The starting design was a 93-residue helical minibinder directed at gamma-D-glutamyl-L-diamino acid endopeptidase 1 from Bacillota.

Target sequence: MRCNYYRQCPVNHYPYIIQPGDTLISIAYRLEVSVSRILASNPGIDPYNLRIGQVICIPACPPNHTAIIIQPGDTLYKIAQEYNVTIASILEANPSIDPNYLRVGQRICIPSACAW

Starting binder sequence: SEEERVIRQIERRVREILRVAREAEGEVRTPEERREFRFFMMRVAFSYEQFKRVEREPSSPEKVRLLKFLSRNMLELIHEVRRMVRELRRANQ

Folding the sequences together gives this model.
């Protein structure tokens, strides 16, 4: 079966198609995933020579986490309250985010801690 | 300045990565472990190069935000290499 590119990424990863103007750091920054984690997920790529249309694998949220997209007015405090988790647990799940500067459109992983 | 503070933090964190990486290198025994160590070091080198590129840009709030992002990336690498040392030592027991 060969009809879907995301089947070629490891479990818990999403395919991402390189767009015009992308660099590895711009992708990492926008998706809030460290440069090193993207490289670790793509051991065969040349980070100095990304081509438009090339597919790379981006680590998705871990199991038992919810991915959300930051909206205007969001803060970690409000998000933590909404999902009934601590700010500390959000920061642990997203080691690359700046807690004082969330960007609209930024993707973050929220732990789904049912025991809280 | 905030920019200078973050740059110093990044350089301190890179120094720690390299210090612990030297410990990890001393624990490598197998070709597979050697390959994984070299791959880790390549990721560190690339991350440092990205920091140096950003450092050369004109000062701006966006530069500071990007530097803070890179500083957190370095912290993540510290945690990774510390974990590597523990795993290598366990394998060598």
């Amino acid at each position: 079966m060969r009809c879907n590119y995301y089947r070629q990424c490891p479990v818990n990863h999403y395919p991402y198609i390189i767009q015009p103007g992308d660099t590895l750091i711009s992708i990492a920054y926008r998706l809030e995933v460290s440069v090193s984690r993207i490289l670790a997920s793509n051991p065969g790529i040349d980070p100095y020579n990304l081509r438009i249309g090339q597919v790379i694998c981006i680590p998705a949220c871990p199991p038992n986490h919810t991915a959300i997209i930051i909206q205007p007015g969001d803060t970690l405090y409000k998000i933590a309250q909404e999902y009934n988790v601590t700010i500390a647990s959000i920061l642990e799940a997203n080691p690359s985010i700046d807690p004082n500067y969330l960007r609209v459109g930024q993707r973050i992983c929220i732990p789904s801690a049912c025991a809280w | 300045s905030e920019e200078e503070r973050v740059i110093r933090q990044i350089e301190r964190r890179v120094r720690e990565i390299l210090r612990v990486a030297r410990e990890a290198e001393g624990e490598v025994r197998t070709p597979e472990e050697r390959r994984e160590f070299r791959f880790f070091m390549m990721r560190v080198a690339f991350s440092y190069e990205q920091f140096k590129r950003v450092e050369r840009e004109p000062s701006s709030p966006e530069k500071v935000r990007l530097l803070k992002f890179l500083s957190r990336n370095m912290l993540e690498l510290i945690h990774e290499v510390r974990r590597m040392v523990r795993e290598l030592r366990r394998a060598n027991q």

The binder lay against the target with its second and third helices. Helix 2 covered a largely hydrophobic surface that included target Val35, Leu39, Pro47 and Tyr48. Helix 3 ran past target Ile25 and Tyr29, the more polar stretch from Ser34 to Arg37, and the loop around Ser96.

All structures and outcomes here were computed, so each verdict reflects a predicted interface and not a measured affinity. Each step mutated the parent sequence, meaning the best design up to that point, and was compared with it.

## Step 1: Arg38Glu

Binder Arg38, on helix 2, had no consistent contact with the target. Reversing its charge was predicted to be neutral, and the parent sequence stayed. Glu38 made no contact either, which probably explains why the charge mattered so little.

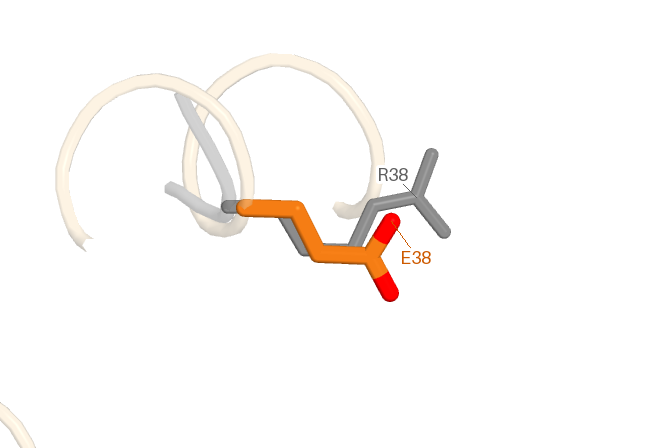
Arg38Glu, with no target residue near enough to draw; close-ups show the old side chain in gray, the new one in orange and target residues in blue. Here and below, any dashes link polar atoms that lie close in one sampled model; only those that persist from model to model count as bonds in the text.

## Step 2: Leu66Ile

On helix 3, binder Leu66 rested against target Ile25 and Tyr29. Its isomer isoleucine left predicted binding about the same and was not kept. Ile66 retained only Tyr29, suggesting that this position's contact with Ile25 was dispensable.

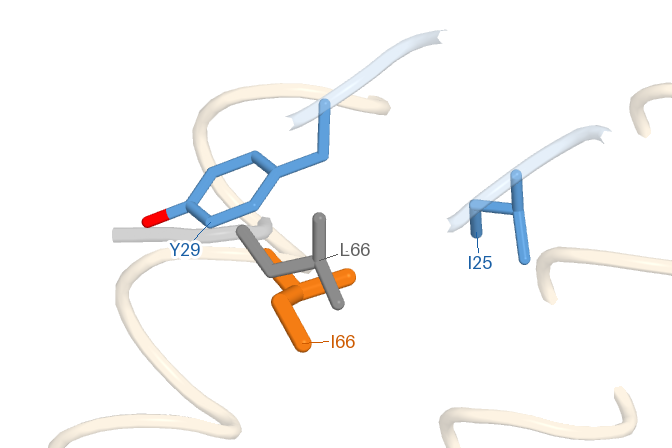
Leu66Ile beside target Ile25 and Tyr29.

## Step 3: Arg43Asn/Phe46Ser

Two large helix 2 residues became smaller, polar ones. Binder Arg43 had hydrogen-bonded to target Ser36 and lain along Leu39 and Ala40, while Phe46 had sat among target Leu24, Val35, Leu39, Pro47 and Tyr48.

The variant was a far poorer predicted binder and was discarded. It could not be placed reliably on the target, so its contacts were unknown. Serine presumably left the hydrophobic patch uncovered, and asparagine may have lacked arginine's reach, but the two effects could not be separated.

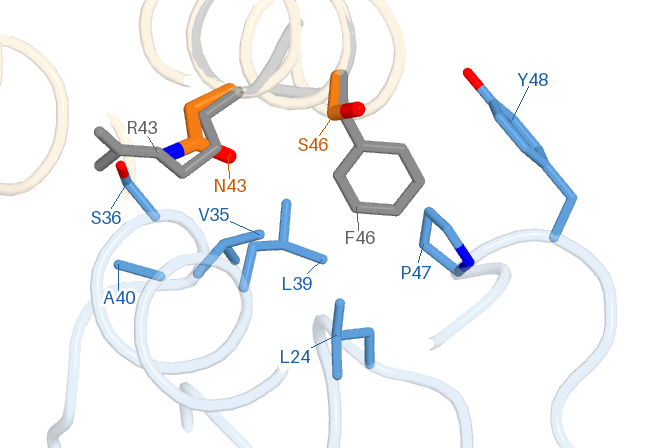
Arg43Asn/Phe46Ser overlaid on the parent's pose, with target Ser36, Leu39, Tyr48 and their neighbors.

## Step 4: Met42Phe

Binder Met42, on helix 2, had no steady partner on the target. With phenylalanine there, the design was a better predicted binder and became the parent sequence. Phe42 reached target Pro47. Aromatic rings often pack well against proline, and this one probably extended the hydrophobic contact already made by binder Phe46, a helical turn away.

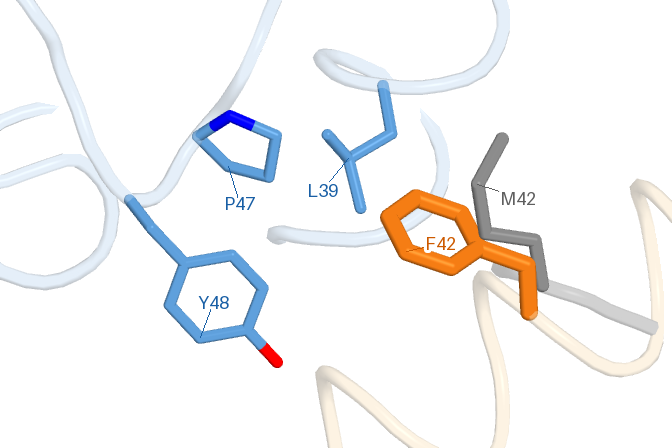
Met42Phe near target Leu39, Pro47 and Tyr48.

## Step 5: Ser47Thr/Glu80Asp

Binder Ser47, on helix 2, only grazed target Val35 and Ser36, and Glu80, on helix 3, just brushed Ser36. Together these conservative mutations were predicted to be beneficial, and both joined Met42Phe in the parent sequence.

Thr47 remained a marginal contact, but Asp80 formed a salt bridge with target Arg37. Elsewhere, binder Glu76 also paired with Arg37, Phe42 gained contact with target Leu39, and Arg43 added a hydrogen bond to the backbone of target Ser36. The shorter acid may have suited Arg37 better, or threonine's extra methyl group may have adjusted how the helix sat. Neither mutation was tried alone, so the credit belonged to the pair.

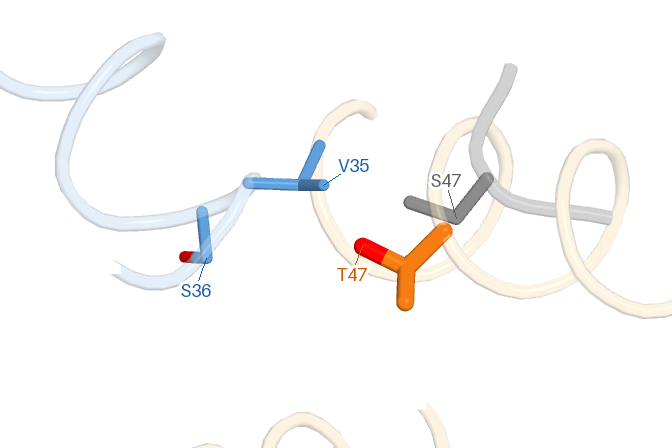
Ser47Thr next to target Val35 and Ser36.

## Step 6: Phe39Val

The ring of binder Phe39, on helix 2, lay over target Ala40 and Pro43. The predicted effect of valine was negative, so phenylalanine stayed.

Val39 had no steady hold on the target. Binder Phe42 also lost Leu39, while Arg43 lost its bond to the Ser36 backbone and came close to the like-charged target Arg37. Valine, although hydrophobic, was probably too short to support this edge of the interface.

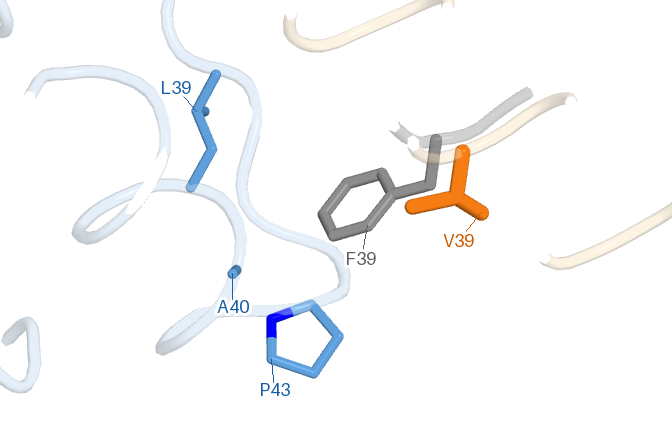
Phe39Val with target Leu39, Ala40 and Pro43.

## Step 7: Glu33Gln/Gln50Glu

Both mutations fell on helix 2, where binder Glu33 had no regular target contact and Gln50 lightly touched target Ile25. The pair was predicted to be neutral and was not carried forward. Gln33 stayed out of the interface. Glu50 settled against Ile25, while binder Glu49 lost its packing with target Tyr48, changes that may have offset each other.

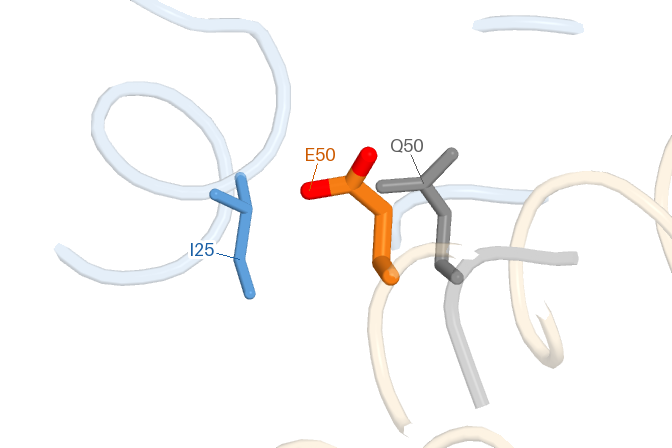
Gln50Glu beside target Ile25.

## Step 8: Glu76Leu

Binder Glu76, on helix 3, hydrogen-bonded to target Ser34 and lay against Arg37, forming a salt bridge with it. Leucine was predicted to be deleterious and was rejected. Leu76 only skimmed those residues. A hydrocarbon side chain can neither accept a hydrogen bond nor pair with a charge, so the missing carboxylate was the likely cause.

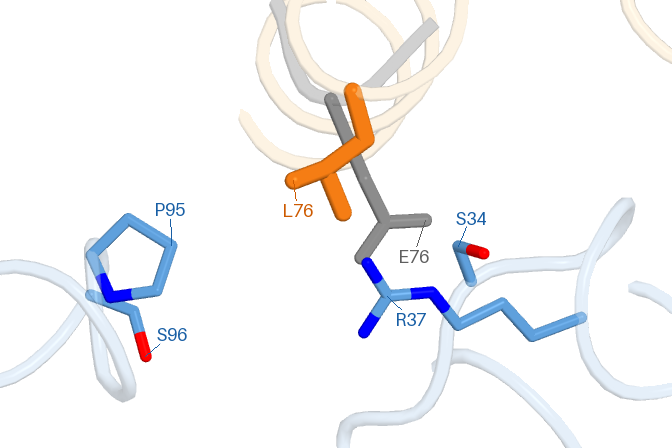
Glu76Leu with target Ser34, Arg37, Pro95 and Ser96.

## Step 9: Glu16Arg/Gln50Glu

This step reversed the charge of binder Glu16, on helix 1 outside the interface, and again replaced Gln50 at the fringe of target Ile25. Predicted binding was essentially unchanged, as was the parent sequence.

Arg16 found no target partner, and Glu50 again leaned on Ile25. Binder Glu49 lost its packing with Tyr48 and Arg43 its bond to the Ser36 backbone, apparently at little net cost.

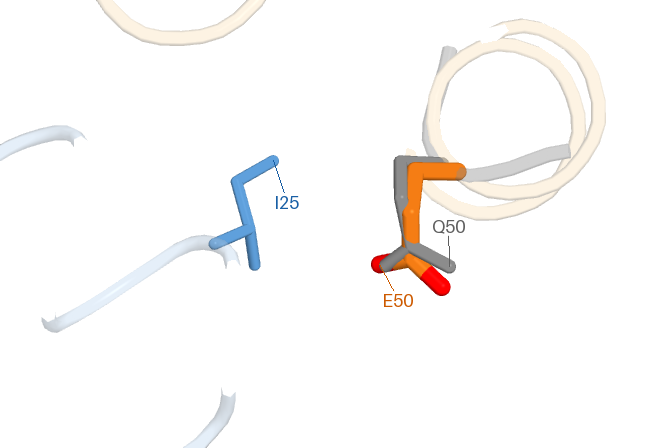
Gln50Glu, from the Glu16Arg/Gln50Glu variant, with target Ile25.

## Step 10: Glu23Leu

Binder Glu23 was another helix 1 residue without a target partner. Exchanging it for leucine had no clear predicted effect, and the mutation was dropped. Leu23 also stayed off the target, so the added hydrophobic surface presumably had nothing there to cover.

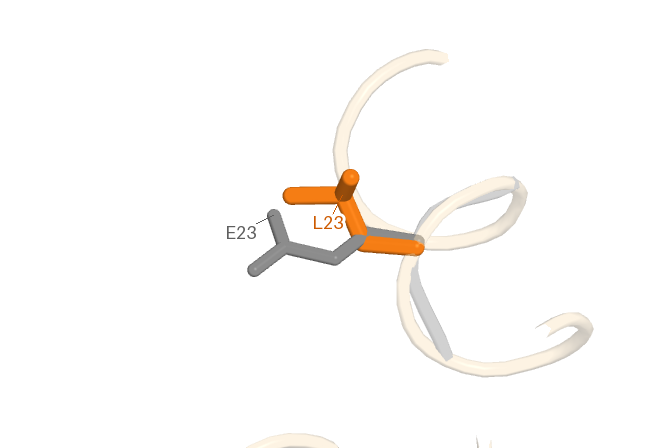
Glu23Leu, with the parent overlaid on the new pose and no target residue close enough to show.

## Step 11: Gln50Glu

Binder Gln50, with its glancing contact to target Ile25, was now mutated alone. The variant was neither a better nor a poorer predicted binder and was not adopted. Once more Glu50 gained packing with Ile25 as Glu49 lost it with Tyr48, which tied that exchange in steps 7 and 9 to Gln50Glu itself.

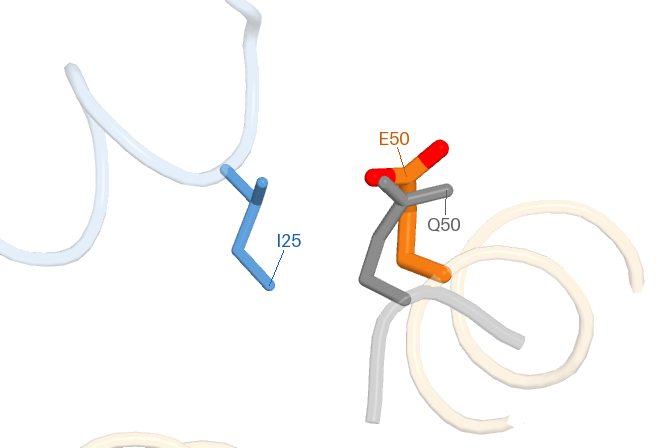
The single mutation Gln50Glu near target Ile25.

## Step 12: His79Ser

Binder His79 sat on helix 3 without steadily engaging the target. Serine was predicted to be neutral, and the parent sequence stood. Ser79 made no lasting contact either. Adjacent residues in a helix point about 100 degrees apart, which probably let this position vary while its neighbor Asp80 faced the target.

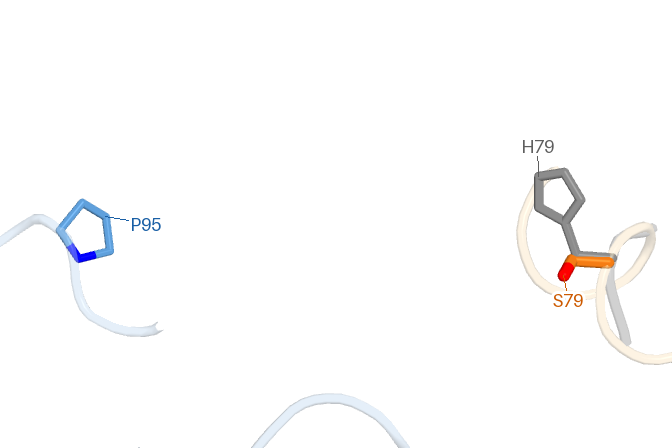
His79Ser with target Pro95.

## Step 13: Arg43Tyr/Glu76Ser

Binder Arg43 hydrogen-bonded to both the side chain and backbone of target Ser36 and lay along Leu39 and Ala40. Glu76 engaged target Ser34 and Arg37. The predicted effect of replacing both was strongly negative, and the variant was discarded.

No trustworthy bound arrangement emerged. Tyrosine probably could not reproduce arginine's flexible hydrogen bonding, and serine lacked glutamate's charge and length. Step 8 had shown position 76 to be sensitive, but the share due to Arg43Tyr remained unknown.

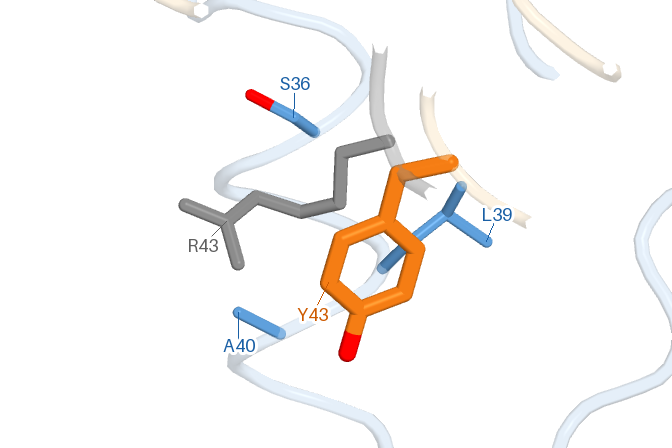
Arg43Tyr with target Ser36, Leu39 and Ala40.

## Step 14: Asn73Ile

On helix 3, binder Asn73 sat against target Ser34 and hydrogen-bonded to the backbone of Val35. Isoleucine made the design a far poorer predicted binder, so asparagine was retained.

The variant's position on the target was too uncertain to read contacts from. A branched, nonpolar side chain would probably crowd the target backbone while leaving its polar group without a partner, and burying an unpaired polar group is costly.

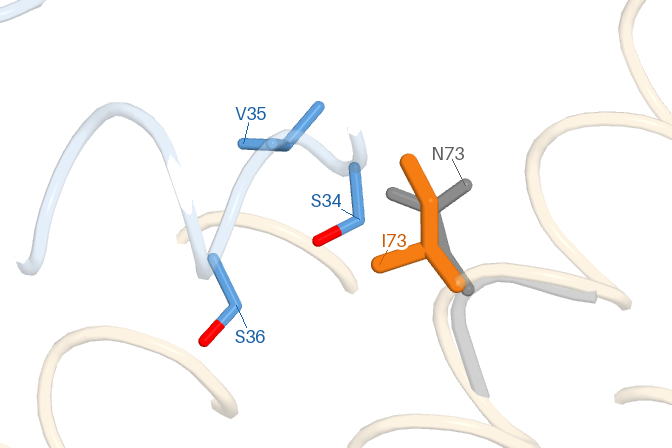
Asn73Ile overlaid on the parent's pose, with target Ser34, Val35 and Ser36.

## Step 15: Leu77Met

Binder Leu77, a turn further along helix 3, rested on target Ser36. Methionine gave a comparable predicted binder and was not kept. Met77 made the same contact, suggesting that either nonpolar side chain could fill the space.

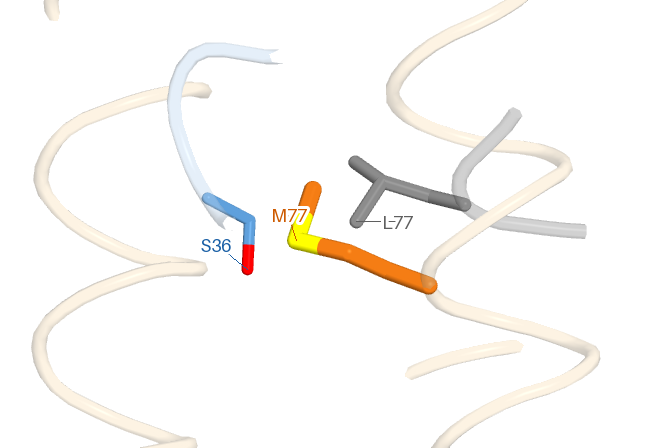
Leu77Met beside target Ser36.

## Step 16: Phe69Leu/His79Ile

Binder Phe69, on helix 3, lay against target Ala28 and Tyr29, whereas His79 had no regular partner. The double mutation was predicted to be highly deleterious and was rejected.

It yielded no dependable model of the complex. Because position 79 had tolerated serine, loss of the broad Phe69 ring was the likelier cause. Isoleucine differs from serine, however, and neither mutation was tested alone.

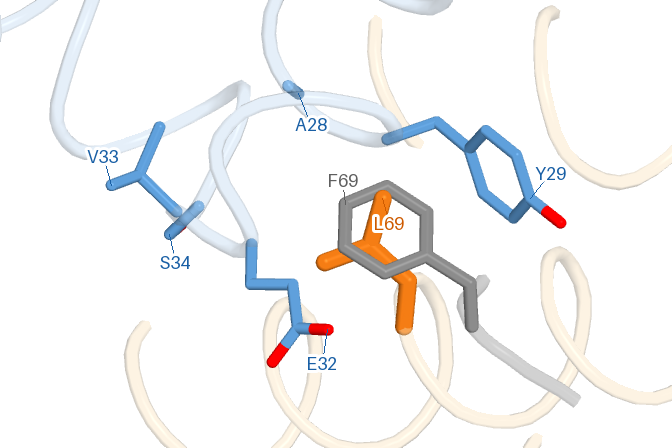
Phe69Leu with target Ala28, Tyr29, Glu32, Val33 and Ser34.

## Step 17: Phe46Leu/Glu49Ala

On helix 2, binder Phe46 filled the patch formed by target Leu24, Val35, Leu39, Pro47 and Tyr48, and Glu49 touched and hydrogen-bonded to Tyr48. Shrinking both gave a poorer predicted binder, and the parent sequence remained.

Leu46 kept Leu39, Pro47 and Tyr48 but no longer reached Leu24 or Val35, and Ala49 scarcely met Tyr48. Binder Phe42 also lost Leu39, Leu77 lost Ser36, and Arg43 lost its bond to the Ser36 backbone. Thinner packing and the missing Tyr48 hydrogen bond could each have contributed.

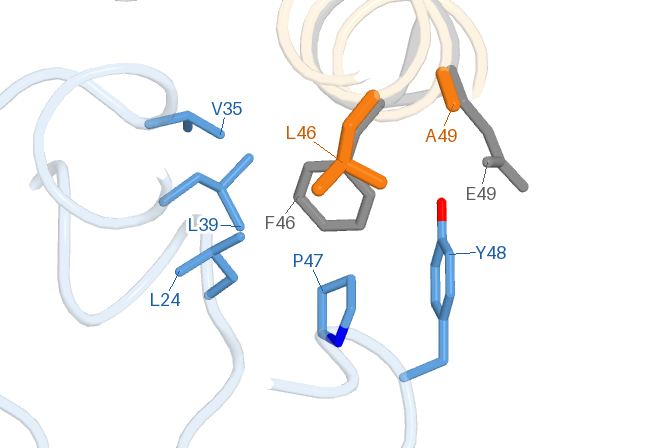
Phe46Leu/Glu49Ala with target Leu24, Val35, Leu39, Pro47 and Tyr48.

## Step 18: Leu75Met

Binder Leu75, on helix 3, had no persistent target contact. Methionine was predicted to be neutral and was not adopted. Met75 likewise stayed out of the interface. Binder Arg43 lost its bond to the backbone of target Ser36, suggesting, as in step 9, that this particular bond was expendable.

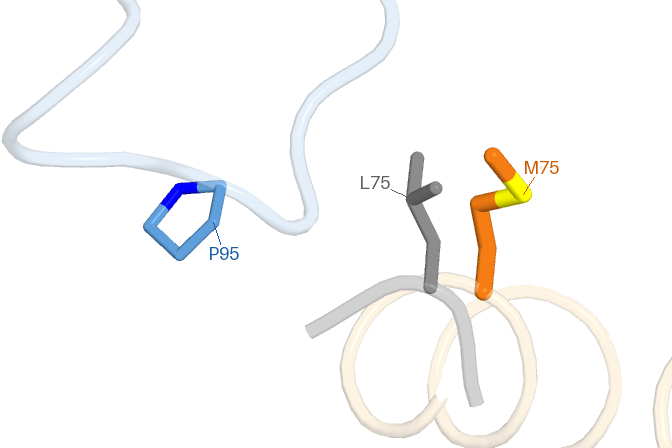
Leu75Met with target Pro95.

## The final design and what this target wants

The best design was the parent sequence established in step 5, carrying Met42Phe/Ser47Thr/Glu80Asp. It was a far better predicted binder than the starting design, and its interface was modelled with confidence.

Final binder sequence: SEEERVIRQIERRVREILRVAREAEGEVRTPEERREFRFFMFRVAFTYEQFKRVEREPSSPEKVRLLKFLSRNMLELIHDVRRMVRELRRANQ

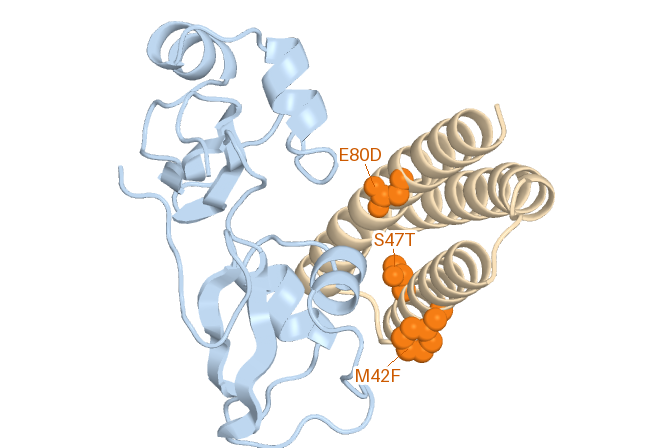
The final complex, with the target in pale blue, the binder in pale orange and the Met42Phe/Ser47Thr/Glu80Asp side chains as orange spheres.

On binder helix 2, the predictions favored a row of large aromatic side chains over the target's hydrophobic surface: Phe39 on Ala40 and Pro43, Phe42 on Leu39 and Pro47, and Phe46 reaching Leu24 and Val35. Single mutations supported Phe39 and Phe42. The case for Phe46 rested on double mutations, as did those for Phe69 against target Ala28 and Tyr29, Arg43 at target Ser36, and Glu49 at target Tyr48.

On helix 3, they favored polar partners for the target stretch from Ser34 to Arg37. These were an amide at binder position 73 for the Val35 backbone and a carboxylate at 76 for Ser34 and Arg37. Asp80, which also paired with Arg37, was favored in combination with Thr47.

The changes tried at binder positions 16, 23, 33, 38, 50 and 75 made little predicted difference, as did serine at 79 and similar nonpolar residues at 66 and 77. What the predictions argued against was shrinking the interface aromatics or putting hydrophobic side chains in place of Asn73 and Glu76, where the target offered hydrogen bonds and a charge.